# Substitutions in a minibinder against an SMI1 / KNR4 family protein

The target is an SMI1 / KNR4 family protein from Neisseriaceae, possibly a single domain of it.

Target sequence: MLDNLYPDVVLLAGGGQTPSCPVPPISPAPPPDYRALLRHPDDFEFSVNGCCVRIWNAAGCLGSVDNQHFGGFHAIKRHLPQALAMGDDGGGGLFLHMAGAAGKGLYYCRAADLDAAEAVKIADSLRGLLAEGQGRAQLAAL

Starting binder sequence: MEELIRRFEELLERADPDIRRAFRKLLRAMLSANSPDQRDEYHDAFRDVQDRFADSADRELLDAMFDLLIEMWKEVKRENR

All structures and binding changes described here are computational predictions, not experimental observations.

## Design 1: phenylalanine 46 to methionine, phenylalanine 66 to glutamine, lysine 74 to histidine

The binder's Phe46, in helix 3, rests against target Ala111 and Ala112. In helix 4, Phe66 has no consistent target contact, and Lys74 hydrogen-bonds to target His79. Predicted affinity decreases sharply with these substitutions. No reliable bound structure emerges, and their individual effects cannot be separated.

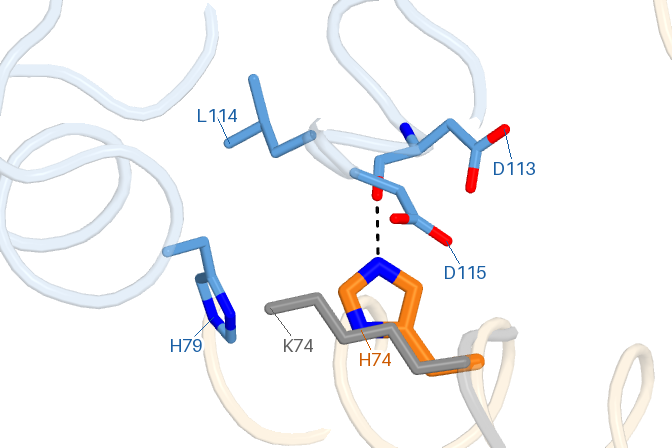
Lysine 74 to histidine near target His79, Asp113, Leu114 and Asp115, with the old side chain gray, the new one orange and target residues blue. Each close-up shows one of several predicted models, with close polar atoms joined by dashes; the discussion ignores those that don't recur across predictions.

## Design 2: histidine 43 to arginine

The binder's His43, in helix 3, lies against target Arg110. The design ranks level with the start. Arginine adds contact with target Ala112 and a salt bridge to Asp113, but binder Tyr42 and Ile70 lose touch with Ala112, which may cancel the gain.

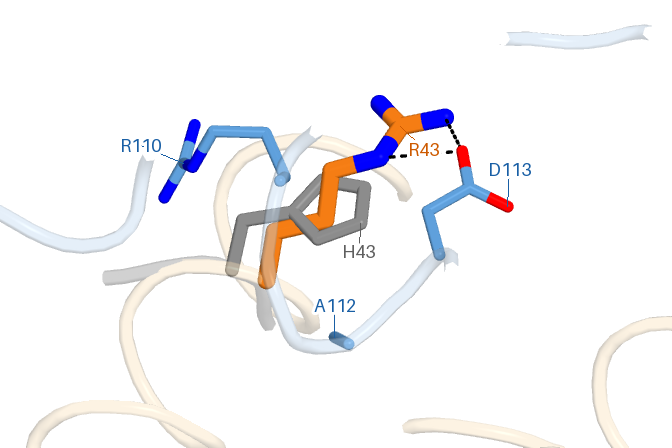
Histidine 43 to arginine beside target Arg110, Ala112 and Asp113.

## Design 3: phenylalanine 46 to alanine

This substitution removes the binder ring that covers target Ala111 and Ala112. Predicted affinity is essentially unchanged. Alanine only grazes Ala112, but binder Phe66 now reaches that residue and Gln50 meets target Phe70, so neighbors may compensate.

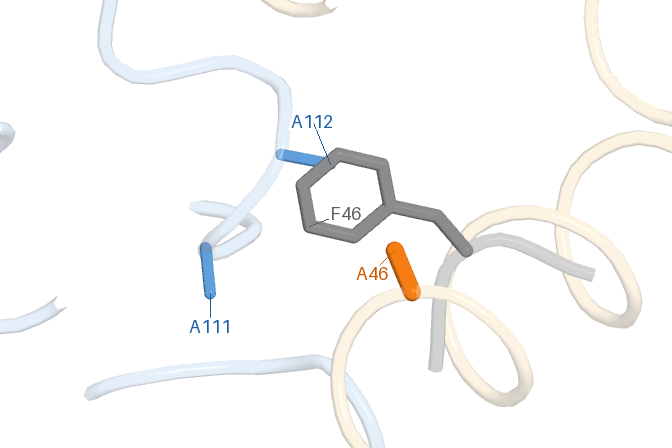
Phenylalanine 46 to alanine beside target Ala111 and Ala112.

## Design 4: lysine 74 to isoleucine

The binder's Lys74 donates a hydrogen bond to target His79. Isoleucine is expected to reduce affinity, and the binder's placement becomes uncertain. A branched hydrocarbon may fit poorly beside this polar patch.

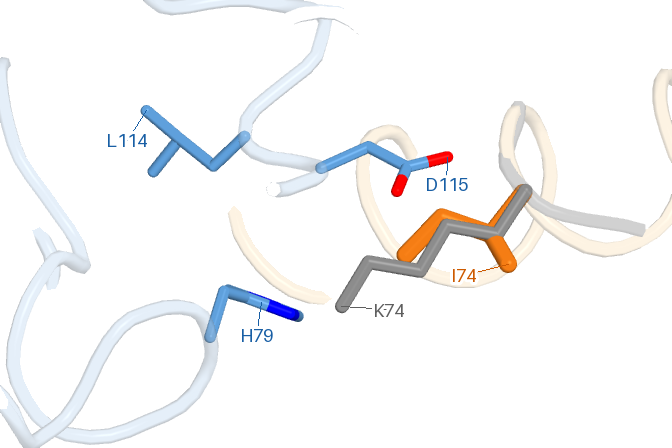
Lysine 74 to isoleucine near target His79, Leu114 and Asp115.

## Design 5: phenylalanine 46 to methionine

A flexible chain replaces the binder ring on target Ala111 and Ala112, this time alone. The design ranks lower and has no dependable bound structure. Since alanine is tolerated, losing the ring is not enough to explain this.

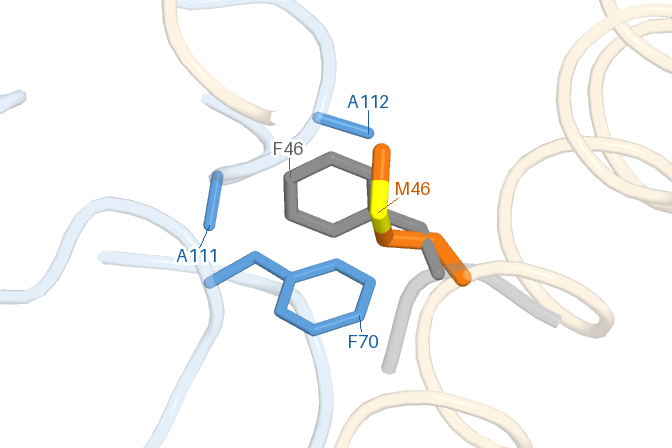
Phenylalanine 46 to methionine near target Phe70, Ala111 and Ala112.

## Design 6: arginine 47 to isoleucine, glutamate 71 to lysine, lysine 74 to proline

The binder's Arg47, in helix 3, lies along the target loop at Gly91 and Gly92, while Glu71 and Lys74 in helix 4 both meet target His79. The ranking hardly moves. Ile47 keeps only Gly92, Lys71 just brushes His79, Pro74 has no lasting contact, and binder Phe46 loses target Ala111.

The contacts do not explain this tolerance, especially of a proline in a helix. Lys74's hydrogen bond appears dispensable in this combination.

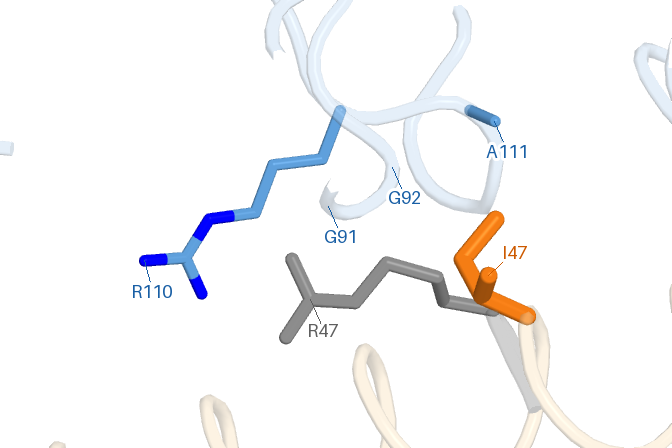
Arginine 47 to isoleucine near target Gly91, Gly92, Arg110 and Ala111.

## Design 7: phenylalanine 46 to threonine, arginine 47 to proline, phenylalanine 53 to isoleucine

All three lie in binder helix 3. Phe46 touches target Ala111 and Ala112, Arg47 touches Gly91 and Gly92, and Phe53 makes no regular contact. The set is expected to reduce affinity greatly, and no convincing complex forms. Proline and the beta-branched threonine and isoleucine may together unsettle the helix. The start remains the running best.

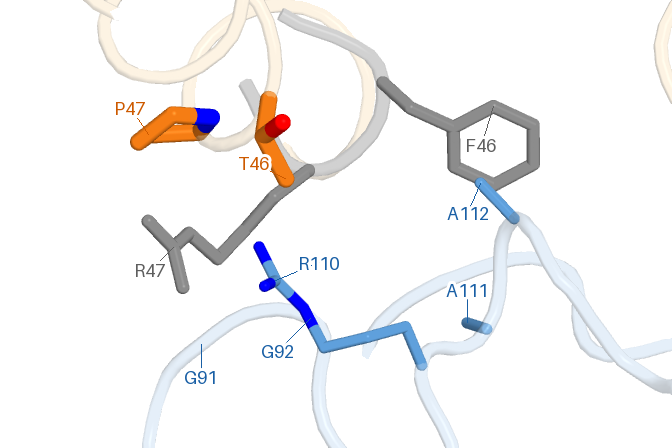
Arginine 47 to proline and phenylalanine 46 to threonine, overlaid on the earlier pose near target Gly91, Gly92, Arg110, Ala111 and Ala112.

## Design 8: arginine 47 to histidine

A compact ring replaces the long binder side chain against target Gly91 and Gly92. Predicted affinity increases greatly, making this the running best. His47 keeps both contacts and hydrogen-bonds to the backbone of target Gly90 and Gly92, while the binder shifts position.

Glycines leave their backbone accessible, and histidine probably presents its nitrogens at a suitable distance. Neither arginine nor isoleucine makes these bonds here, though the shift may also contribute.

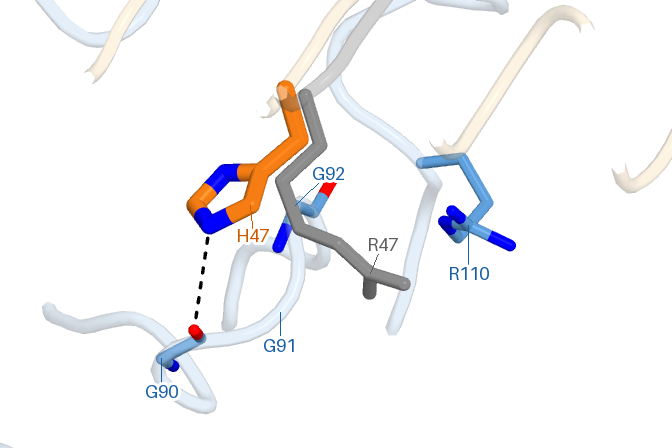
Arginine 47 to histidine beside target Gly90, Gly91, Gly92 and Arg110.

## Design 9: serine 32 to alanine

The binder's Ser32, in helix 2, has no steady partner on the target. Predicted affinity stays about that of the running best. Alanine finds no partner either, as fits a position outside the interface.

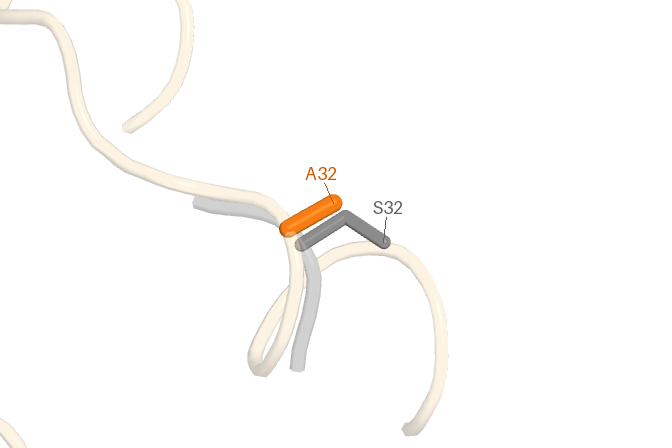
Serine 32 to alanine, with no target residue close enough to draw.

## Design 10: phenylalanine 46 to tyrosine

This adds a hydroxyl to the binder ring lying on target Ala111 and Ala112. The design ranks alongside the running best. Tyrosine keeps the same contacts, and its hydroxyl seems to add nothing.

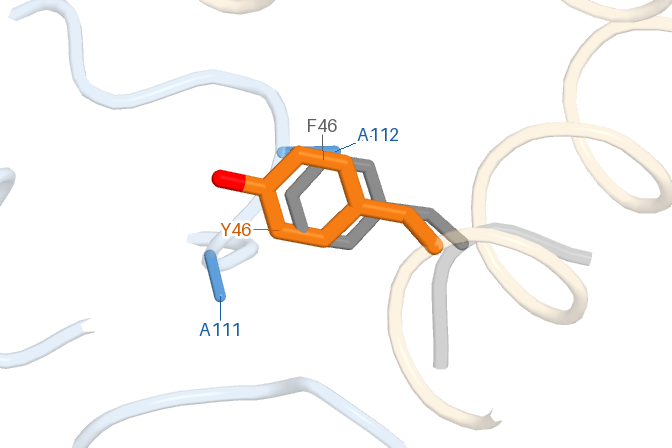
Phenylalanine 46 to tyrosine beside target Ala111 and Ala112.

## Design 11: histidine 43 to lysine

In the running best, binder His43 touches target Arg110 and Ala112. Lysine is expected to enhance affinity and is carried forward. It retains both contacts and forms a salt bridge with target Asp113, although binder Ile70 loses target Ala112.

The charge pair is the likely benefit. Arginine makes the same bridge without a net gain, but in a binder lacking His47, so either side-chain shape or the shifted pose could account for the difference.

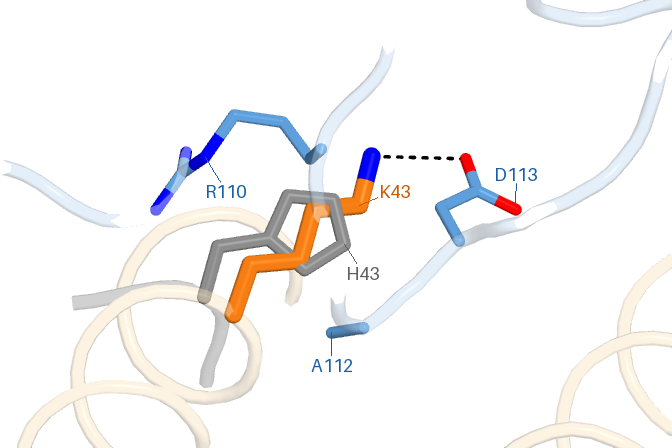
Histidine 43 to lysine beside target Arg110, Ala112 and Asp113.

## Design 12: lysine 43 to leucine, aspartate 67 to arginine, glutamate 71 to tyrosine

Binder Lys43 pairs with target Asp113, Asp67 in helix 4 pairs with target Arg78, and Glu71 now hydrogen-bonds to target His79. This design ranks far lower, with no trustworthy pose. Leucine cannot form a salt bridge and Arg67 would face a like charge, both plausible but unseparated causes.

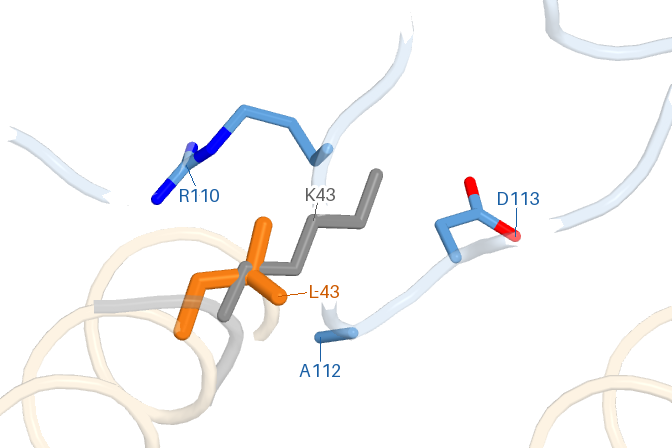
Lysine 43 to leucine, overlaid on the earlier pose near target Arg110, Ala112 and Asp113.

## Design 13: phenylalanine 46 to leucine, isoleucine 70 to leucine, glutamate 71 to leucine

Binder Phe46 covers target Ala111 and Ala112, Ile70 in helix 4 nestles against His79 and Leu114, and Glu71 hydrogen-bonds to His79. Predicted affinity decreases steeply. Leu46 loses Ala111, Leu70 adds Ala112, and Leu71 touches His79 without bonding to it. Binder Lys43 also loses target Arg110. The leucines may alter how both helices sit, but these modest changes do not clearly explain so large a drop.

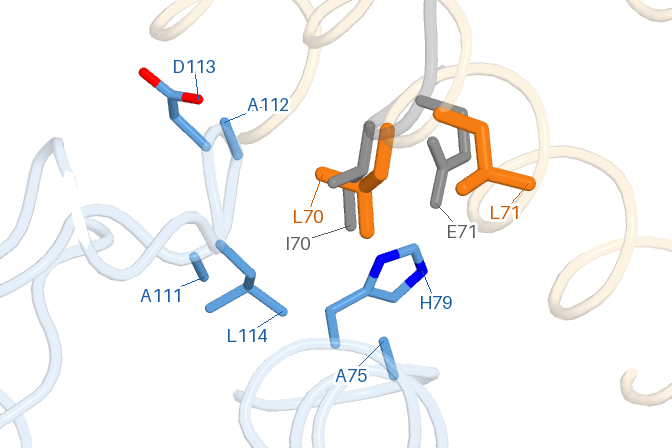
Isoleucine 70 and glutamate 71 to leucine near target Ala75, His79 and Ala111 through Leu114.

## Design 14: alanine 54 to lysine

The binder's Ala54, in the loop between helices 3 and 4, has no persistent target contact. Lysine leaves predicted affinity much the same. It gains no partner, and binder Arg59 loses contact with target Phe70 at little apparent cost.

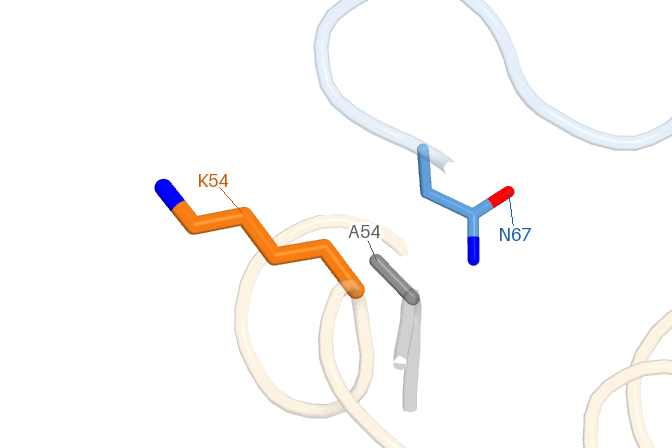
Alanine 54 to lysine near target Asn67.

## Design 15: lysine 43 to glutamate, lysine 74 to leucine, lysine 77 to arginine

Binder Lys43 pairs with target Asp113, and Lys74 meets His79 and Asp115. Lys77, in helix 4, forms salt bridges with target Asp113, Asp115 and Glu118. A large reduction in affinity is expected, and the bound arrangement is unresolved. Arginine conserves charge, but Glu43 reverses it and Leu74 removes it, which together probably suits this acidic patch poorly.

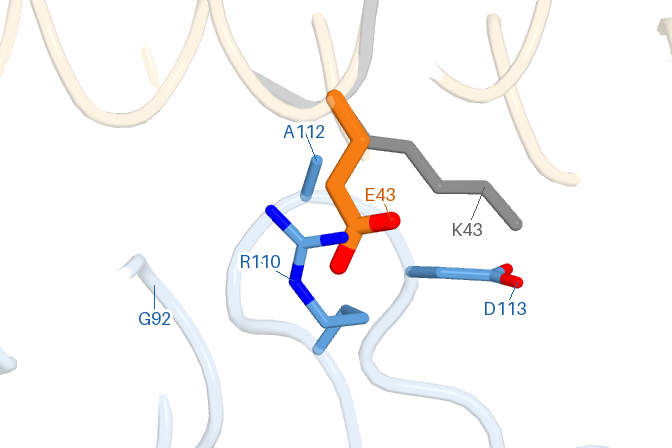
Lysine 43 to glutamate, overlaid on the earlier pose near target Gly92, Arg110, Ala112 and Asp113.

## Design 16: aspartate 40 to glutamate, aspartate 63 to glutamate, glutamate 71 to serine

Binder Asp40, in helix 3, has no stable contact, Asp63 in helix 4 touches target His74, and Glu71 hydrogen-bonds to target His79. The design ranks higher and becomes the running best.

Glu40 forms a salt bridge with target Arg110, and Glu63 hydrogen-bonds to His74 and touches Phe70. Ser71 only skims target Arg78 and His79. The backbone of binder Ala54 and Ser56 now hydrogen-bonds to target Asn67, and binder Arg59 to the backbone of target Gly63. Glutamate's extra reach plausibly helps, though no single substitution can be credited.

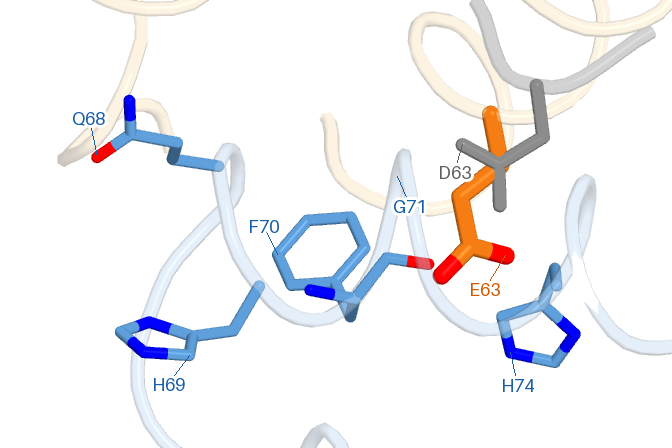
Aspartate 63 to glutamate near target Gln68, His69, Phe70, Gly71 and His74.

## The final design

Design 16 is the overall best, carrying Glu40, Lys43, His47, Glu63 and Ser71. It ranks far higher than the start and has a confidently predicted interface.

Final binder sequence: MEELIRRFEELLERADPDIRRAFRKLLRAMLSANSPDQREEYKDAFHDVQDRFADSADRELLEAMFDLLISMWKEVKRENR

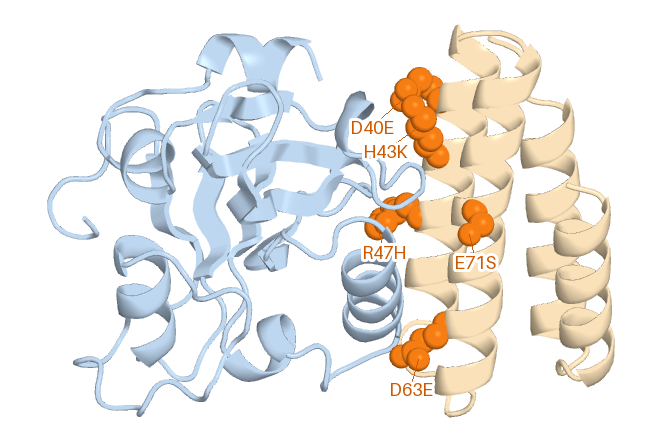
The final complex, with the target pale blue, the binder pale orange and side chains that differ from the start as orange spheres.

## What the predictions favor against this target

On binder helix 3, the clearest preference is for histidine at 47, bonding to the backbone of the target's Gly90 to Gly92 loop. Lysine at 43 is favored for reaching target Asp113, while Glu40 and Asp44 pair with target Arg110. Position 46 accepts phenylalanine, tyrosine or alanine beside target Ala111 and Ala112.

On helix 4, the best design matches the target's charges, with Asp67 against target Arg78, and Lys74 and Lys77 toward the acidic patch of Asp113, Asp115 and Glu118. Binder Glu63 and Trp73 hydrogen-bond to target His74 and Asp113 respectively, and Ile70 provides nonpolar contact with His79 and Leu114. Position 71 need not bond to the target, and the substitutions tried at 32 and 54 make little difference.

The predictions disfavor methionine at 46 and isoleucine at 74. On evidence from combined substitutions only, they also argue against losing the positive charge at 43, reversing the charge at 67, placing proline at 47, or putting leucine at 46, 70 and 71 together.